Researcher: The target is a SET domain-containing protein from bacteria, a family best known for lysine methyltransferases. The site is chemically mixed: strands carry greasy and aromatic side chains with glutamates among them, and nearby helices add leucines, prolines and a histidine. A binder has to cover the greasy parts without leaving charges unanswered. No laboratory data stand behind this discussion; the structures and the binding effects are all computed.

Target sequence: MSTADVESRPSPIAGLGLFAKREFAPGERIAPYSGPTTSEPPLESSPGGKVYALEITPGRWLDGSSADNPSRHANHACQPNAELIWDEEESLAWLTALRPIDAAEEITFDYGFSLAESLFHPCACGATDCVGRIIADPLRPALRRHLRFSRPRD

The starting design is an 89-residue minibinder: QVFYRRLRSALDEAVADFFRARQFLEEALFLPGPPTEPRDVTLRGIRGRYDPREKTVEFTAGGRRRTVRFSDAELAALYASFGLEYVPR

Folding the sequences together gives this model.
Amino acid sequence: MSTADVESRPSPIAGLGLFAKREFAPGERIAPYSGPTTSEPPLESSPGGKVYALEITPGRWLDGSSADNPSRHANHACQPNAELIWDEEESLAWLTALRPIDAAEEITFDYGFSLAESLFHPCACGATDCVGRIIADPLRPALRRHLRFSRPRD
Amino acid sequence: QVFYRRLRSALDEAVADFFRARQFLEEALFLPGPPTEPRDVTLRGIRGRYDPREKTVEFTAGGRRRTVRFSDAELAALYASFGLEYVPR
């Protein structure tokens, strides 16, 4: 899937990724993340597969799994270049640049996974602080300590 | 869900507090041993405290003390995700 500003193609991080077709400035909106809202979290598509659900508020989720979602293939990175910002009026989120993004650069964000979710989702983003699992940034030190001093839960 | 960690302003301060408190609670439940006594944990240099009797997480953000109370259903779901049994008091 592509738009004027982004396109999906094979990613060195995982499967498909989302890539910039032009440069973006910090704070600039890149592409929407869209789908129907639900009161139940959508099920994972497969064990260890891609998770497209966004938690908007407690009990309110956005199902981003449709091919109509331009941002559905954006991958997680532990040092991401973008973030999702919810727009209540439009009922969708915007991928928004955290720093300058060059044309052809992969667009990534922090998926914000819990410690429990991280156990099922490896990460190959290549960041120097990556612990090999998709994990929310504030929780990464706790997971790193666990992986060093306790047996992994695999 | 990146929405509330990266917002210039949270949709609702209470929602942002709840999501951050849940992360403190996850770290507290990740510690070894049964979570029967209060636990102090740190997320990116911010201290938080889970109190299993009060069912609360307390932390300081923006120079203010924040307290989030969890329901038995919320705690049961989180405990189960760590392989722990939640026994309401």

Where does it sit?

Modeller: Its first helix crosses the site. Phe19 covers Glu55 to Pro58 of the target, Arg22 forms a salt bridge with target Glu55, and Phe30 meets target Leu115, Leu143 and His146. From a loop, binder Arg44 pairs with target Asp137.

Researcher: Trial 1 is R5L, in the binder's first strand. What happens when the charge goes?

Modeller: The mutation is predicted to be beneficial, so Leu5 enters the current lead. Arg5 has only marginal contact with target Tyr111. Leu5 lies against Tyr33, Tyr52, Leu54, Phe109 and Tyr111, and its backbone hydrogen-bonds with Ala53 and Glu55. A likely reason is that a greasy side chain suits this largely aromatic patch better than a charged one.

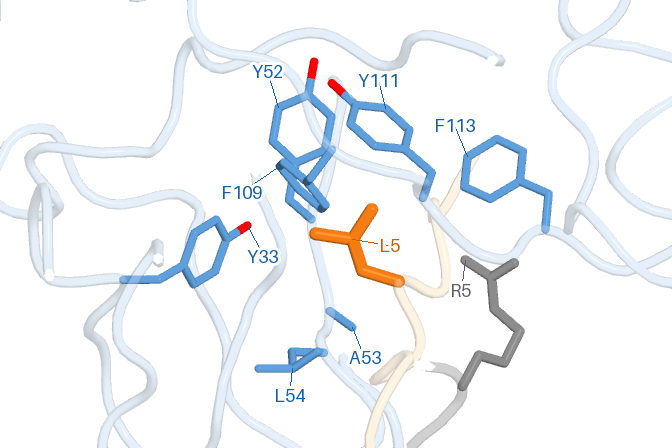
R5L, with the old side chain in gray, the new one in orange and target residues, including Tyr33, Tyr52, Leu54 and Tyr111, in blue. Each close-up shows one of several predicted models, with close polar atoms joined by dashes; the text follows the consensus of the predictions, so the two can differ.

Researcher: Trial 2 combines F24Y and E27A, both on the first helix. Position 27 has a salt bridge to lose.

Modeller: Predicted affinity is higher, and both mutations are carried forward. Residue 24 has no lasting target contact as Phe or Tyr. Glu27 touches target Ala142 and bridges to Arg145; Ala27 gives that up for slight contact with Leu115 and Leu139. The contacts don't explain the gain, and the pair can't be separated.

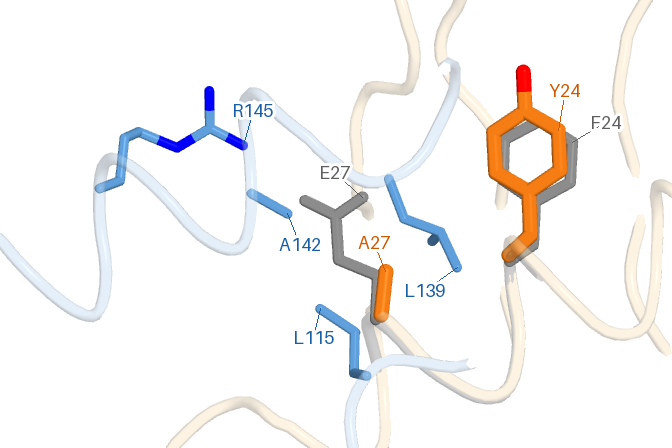
F24Y and E27A, near target Leu115, Leu139, Ala142 and Arg145.

Researcher: Trial 3 is L5I, which changes only the shape of the greasy side chain at position 5.

Modeller: It is predicted to be neutral, so the current lead keeps Leu5. Ile5 still meets Tyr52, Leu54 and Tyr111 of the target and keeps the backbone hydrogen bonds with Ala53 and Glu55. The two side chains are equally greasy and similar in size, which probably accounts for the tie.

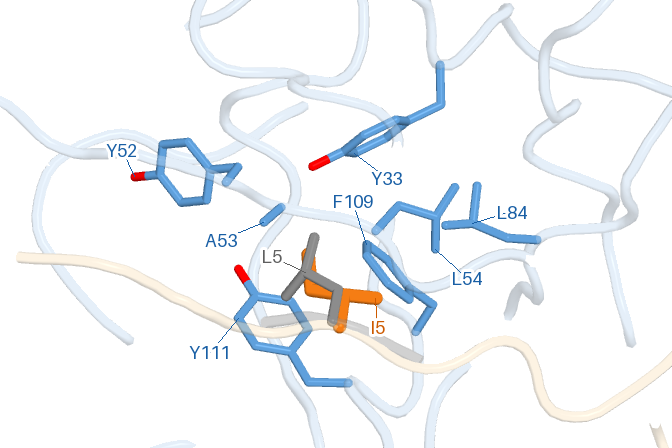
L5I, beside target Tyr33, Tyr52, Leu54, Phe109 and Tyr111.

Researcher: Trial 4 pairs F30Y, on the first helix, with S81E, on the second. Tyr stays aromatic but adds a hydroxyl.

Modeller: Together they are predicted to be strongly deleterious, and the lead stands. Phe30 touches target Leu115, Leu143 and His146. Tyr30 gains a hydrogen bond to His146 but loses Leu143, while Glu81 rests against Ala116, which Ser81 hardly reaches. Perhaps the polar hydroxyl fits poorly in a greasy spot, though S81E may share the blame.

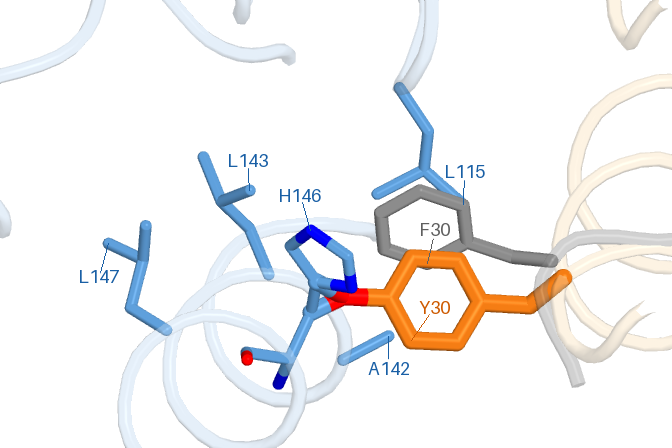
F30Y, with target Leu115, Ala142, Leu143, His146 and Leu147.

Researcher: Trial 5 tests position 30 alone, with F30M: greasy still, but no ring.

Modeller: This one is predicted to weaken binding, so Phe30 stays. Met30 keeps Leu115 and His146 of the target but, like Tyr30, loses Leu143. With no second mutation involved, the loss belongs to this position; the missing Leu143 contact is a plausible cause.

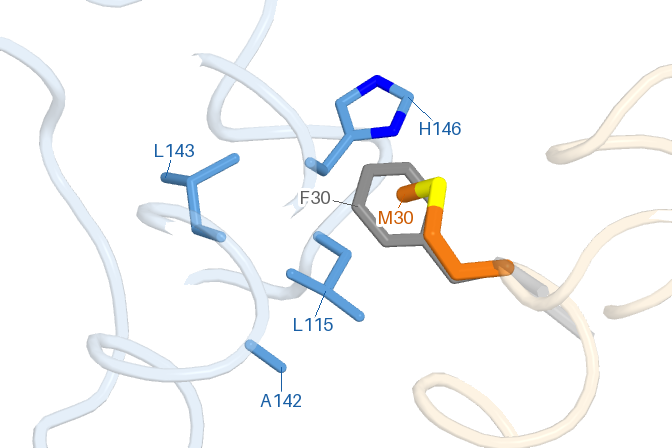
F30M, facing target Leu115, Ala142, Leu143 and His146.

Researcher: Trial 6 is L43Y, on the binder's second strand, next to Arg44.

Modeller: Predicted affinity is much lower, and the mutation is dropped. Leu43 sits on target Pro138 and Leu139, whereas Tyr43 keeps only Pro138. Its neighbor suffers too: Arg44 loses its side-chain hydrogen bond to the backbone of Asp137 and its contact with Pro141. The bulkier, more polar Tyr probably disturbs this corner.

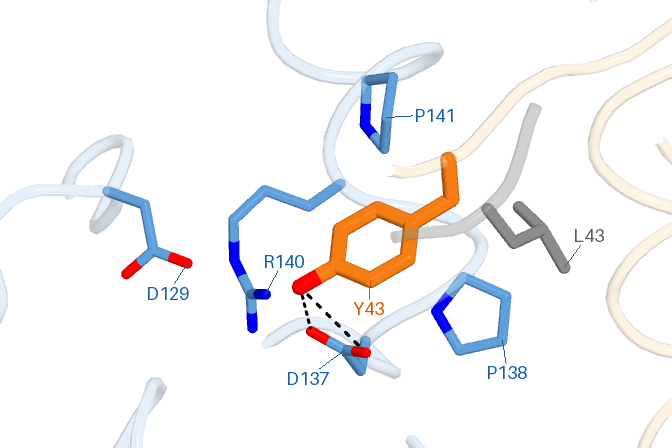
L43Y, near target Asp137, Pro138, Arg140 and Pro141.

Researcher: Trial 7 is F18G, which strips a helix position to nothing.

Modeller: The mutation is predicted to be damaging, and the current lead is unchanged. Phe18 covers target Pro58; Gly18 has no lasting contact. Elsewhere, Gln1 gains backbone hydrogen bonds with Gly49 and Val51, while Phe3 loses Val51, Glu117 and Phe120. Losing the greasy cover over Pro58 may explain the result, and Gly also tends to loosen helices.

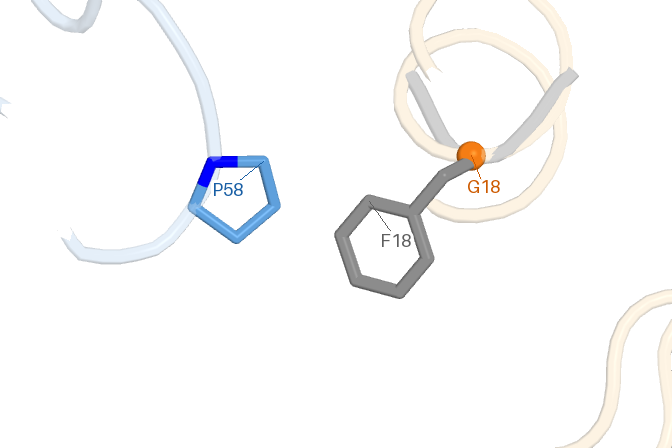
F18G, at target Pro58.

Researcher: Trial 8 joins F19R and R22K on the same helix. One adds a positive charge, the other keeps one.

Modeller: The pair is predicted to be highly damaging and goes no further. In the lead, Phe19 touches Glu55, Thr57 and Pro58 of the target, and Arg22 bridges to Glu55. The model doesn't place either replacement reliably, so there are no new contacts to interpret. Swapping a greasy ring for a charge at 19 is a reasonable suspect, but the trial can't separate it from R22K.

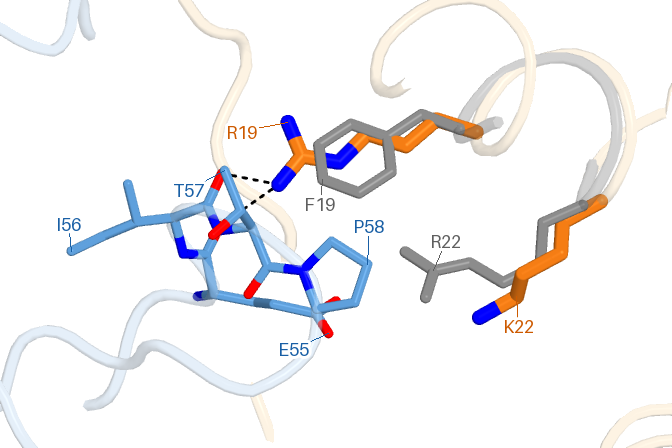
F19R and R22K, near target Glu55, Ile56, Thr57 and Pro58.

Researcher: Trial 9 brings Y4R, in the first strand, and E26K, on the helix. Both add positive charge.

Modeller: Binding is predicted to be far weaker, so neither is kept. Tyr4 touches target Ala53, Glu55 and Trp61, and its backbone hydrogen-bonds to Glu117. Arg4 forms a salt bridge with Glu83 instead. Glu26 loses its contact with Ser114 when it becomes Lys. The whole binder also settles in a different pose, so the cause can't be pinned to one residue.

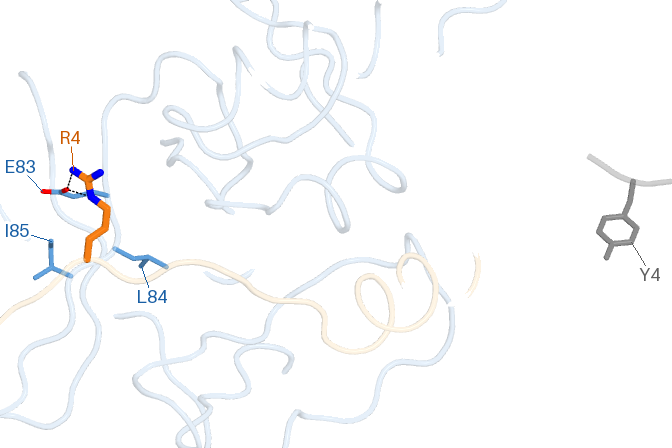
Y4R, with target Glu83, Leu84 and Ile85.

Researcher: Trial 10 is R8F, in the loop after the first strand, with F30L on the helix.

Modeller: The combination is predicted to be severely deleterious, and the lead remains. Arg8 only grazes target Glu83, while Phe8 lies on Gly112. Leu30 loses Leu143, just as Tyr30 and Met30 do, and binder Leu11 lets go of Thr57 and Trp86. The smaller side chain at 30 may contribute, but R8F is not tested alone.

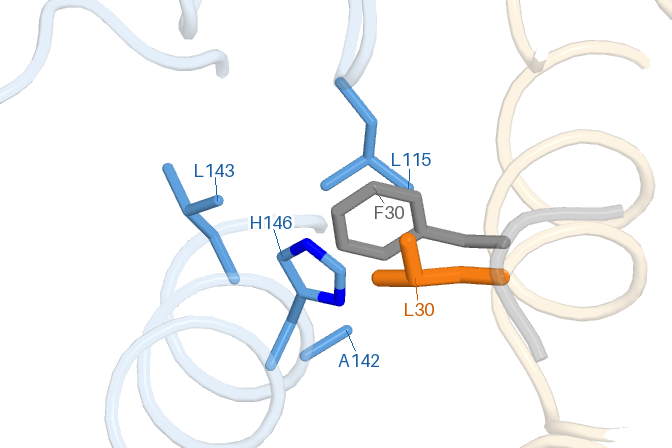
F30L, by target Leu115, Ala142, Leu143 and His146.

Researcher: Trial 11 returns to L5I, now with L7R in the neighboring loop.

Modeller: Here the outcome is predicted to be unfavorable, and both mutations are left out. Leu7 nestles among target Leu54, Ile56 and Leu84. Arg7 bridges to Glu88 but comes close to Arg60, a like charge, and the binder shifts. Ile5 moves to Ile56 and Trp86 and loses its backbone hydrogen bonds. As L5I alone is neutral, the charge at 7 is the likelier problem, though only in this pairing.

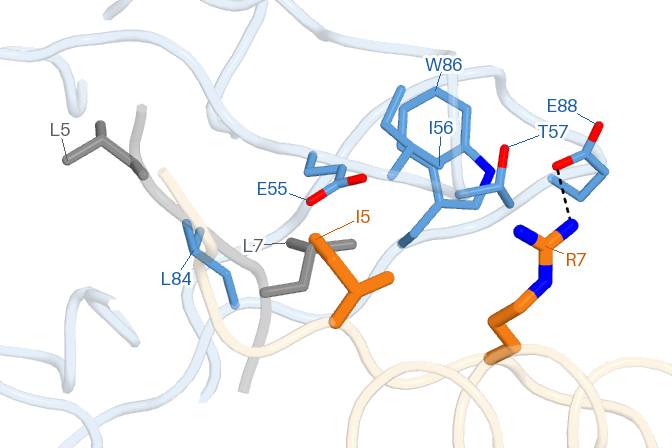
L5I and L7R, among target Ile56, Leu84, Trp86 and Glu88.

Researcher: Trial 12 pairs L7Q with E26L, a polar residue in the loop and a greasy one on the helix.

Modeller: It is predicted to be strongly damaging, so Leu7 and Glu26 remain. Leu7 loses a greasy setting of Leu54, Ile56 and Leu84, and Glu26 its contact with Ser114. Neither new side chain is placed with confidence. Polar Gln probably suits position 7 poorly, but the effect of E26L is unresolved.

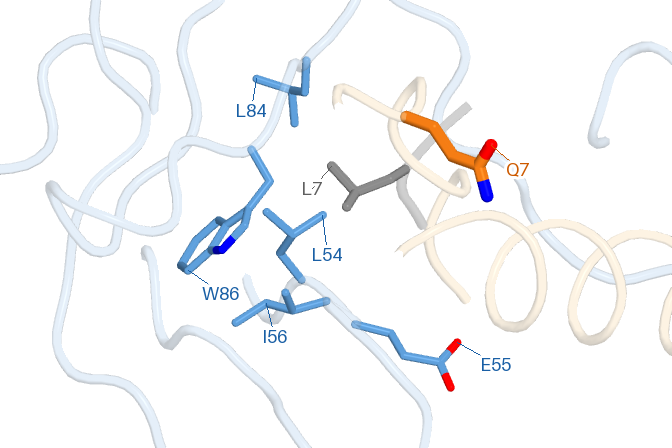
L7Q, near target Leu54, Ile56, Leu84 and Trp86.

Researcher: Trial 13 is F19M with F30L, trimming two rings on the helix.

Modeller: Predicted affinity drops sharply, and the lead holds. Met19 keeps target Thr57 and Pro58 but loses Glu55; Leu30 again loses Leu143. The binder shifts, and Phe3 gives up Val51, Glu117 and Phe120. Less greasy surface at two positions is a plausible reason, with the shares unknown.

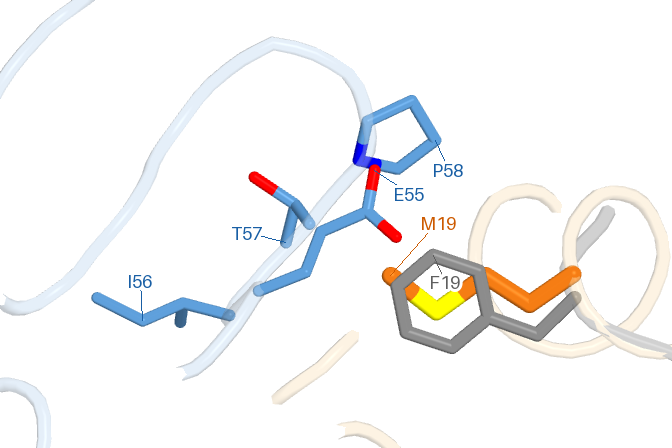
F19M, at target Glu55, Ile56, Thr57 and Pro58.

Researcher: Trial 14 is L11V, a slightly smaller greasy side chain in the loop before the helix.

Modeller: The mutation is predicted to be advantageous, and Val11 joins the current lead. It keeps target Thr57 and Trp86 but loses Ile56. Gln1 gains backbone hydrogen bonds with Gly49 and Val51 while Phe3 loses contacts, the same exchange seen with the damaging F18G. The contacts therefore don't account for the gain.

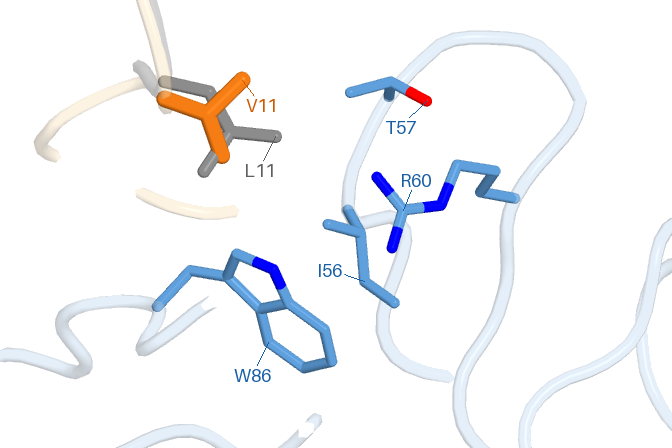
L11V, beside target Ile56, Thr57, Arg60 and Trp86.

Researcher: Trial 15 is R22H, a direct test of the residue facing Glu55.

Modeller: It is predicted to be highly deleterious, so Arg22 stays. Arg22 forms a salt bridge with target Glu55, while His22 has no reliable placement. His is shorter and mostly uncharged at neutral pH, so it is probably a weaker partner for Glu.

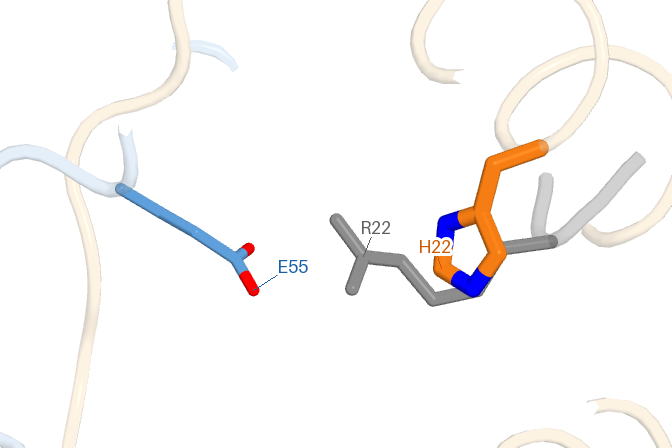
R22H, opposite target Glu55.

Researcher: Trial 16 puts R8Q in the loop together with L43G on the second strand.

Modeller: Together they are predicted to weaken binding greatly, and neither is adopted. Gln8 moves onto target Asp110. Gly43 loses Leu139, which Leu43 covers, and Gln1 loses its backbone hydrogen bonds with Gly49 and Val51. Removing the greasy side chain at 43 is a likely contributor, but R8Q may matter too.

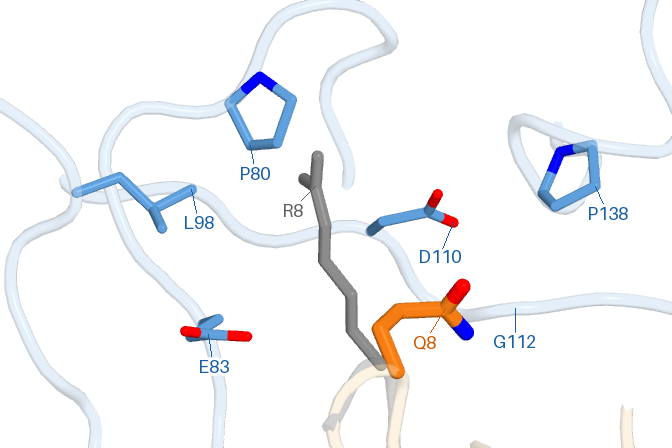
R8Q, near target Pro80, Glu83, Leu98, Asp110 and Gly112.

Researcher: Which design finishes as the overall best?

Modeller: The lead from trial 14, carrying R5L, F24Y, E27A and L11V. Its predicted affinity is far higher than that of the start, and its modelled interface is confident.

Final design: QVFYLRLRSAVDEAVADFFRARQYLEAALFLPGPPTEPRDVTLRGIRGRYDPREKTVEFTAGGRRRTVRFSDAELAALYASFGLEYVPR

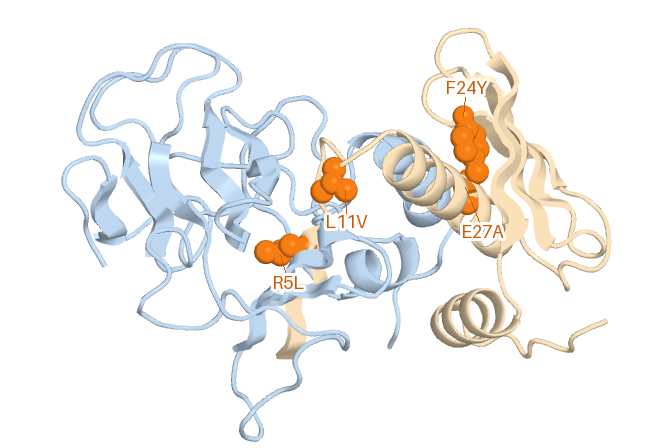
The whole final complex, with the target in pale blue, the binder in pale orange and the side chains that differ from the start as orange spheres.

Researcher: So what does this target want from a binder?

Modeller: The predictions favor a greasy first strand and loop. Position 5 wants an aliphatic side chain against the target's tyrosines and Leu54, and Leu and Ile serve equally well. Position 11 prefers Val to Leu. Position 7 appears to want Leu, since Arg and Gln both fare badly, though only in pairs.

On the helix, Phe30 is the clearest demand. Met alone is worse, and Tyr and Leu fail in combinations; all three lose target Leu143. Phe18 is worth keeping over Pro58, and Phe19 probably is too, although its replacements are only tested in pairs. Arg22 should stay opposite Glu55: His alone is strongly unfavorable, and Lys fails alongside F19R. On the second strand, Leu43 should stay on Leu139, as Tyr alone is strongly unfavorable.

Tyr4, Arg8 and Glu26 are best left alone for now, since every trial that changes them does worse, always with a second mutation. F24Y and E27A help as a pair, with no way to say which matters. Above all, avoid putting charge or extra polarity where the binder meets greasy surface, and don't count on a new salt bridge or hydrogen bond to repay lost greasy contact: Arg4, Arg7 and Tyr30 each gain one in designs that are predicted to bind less well.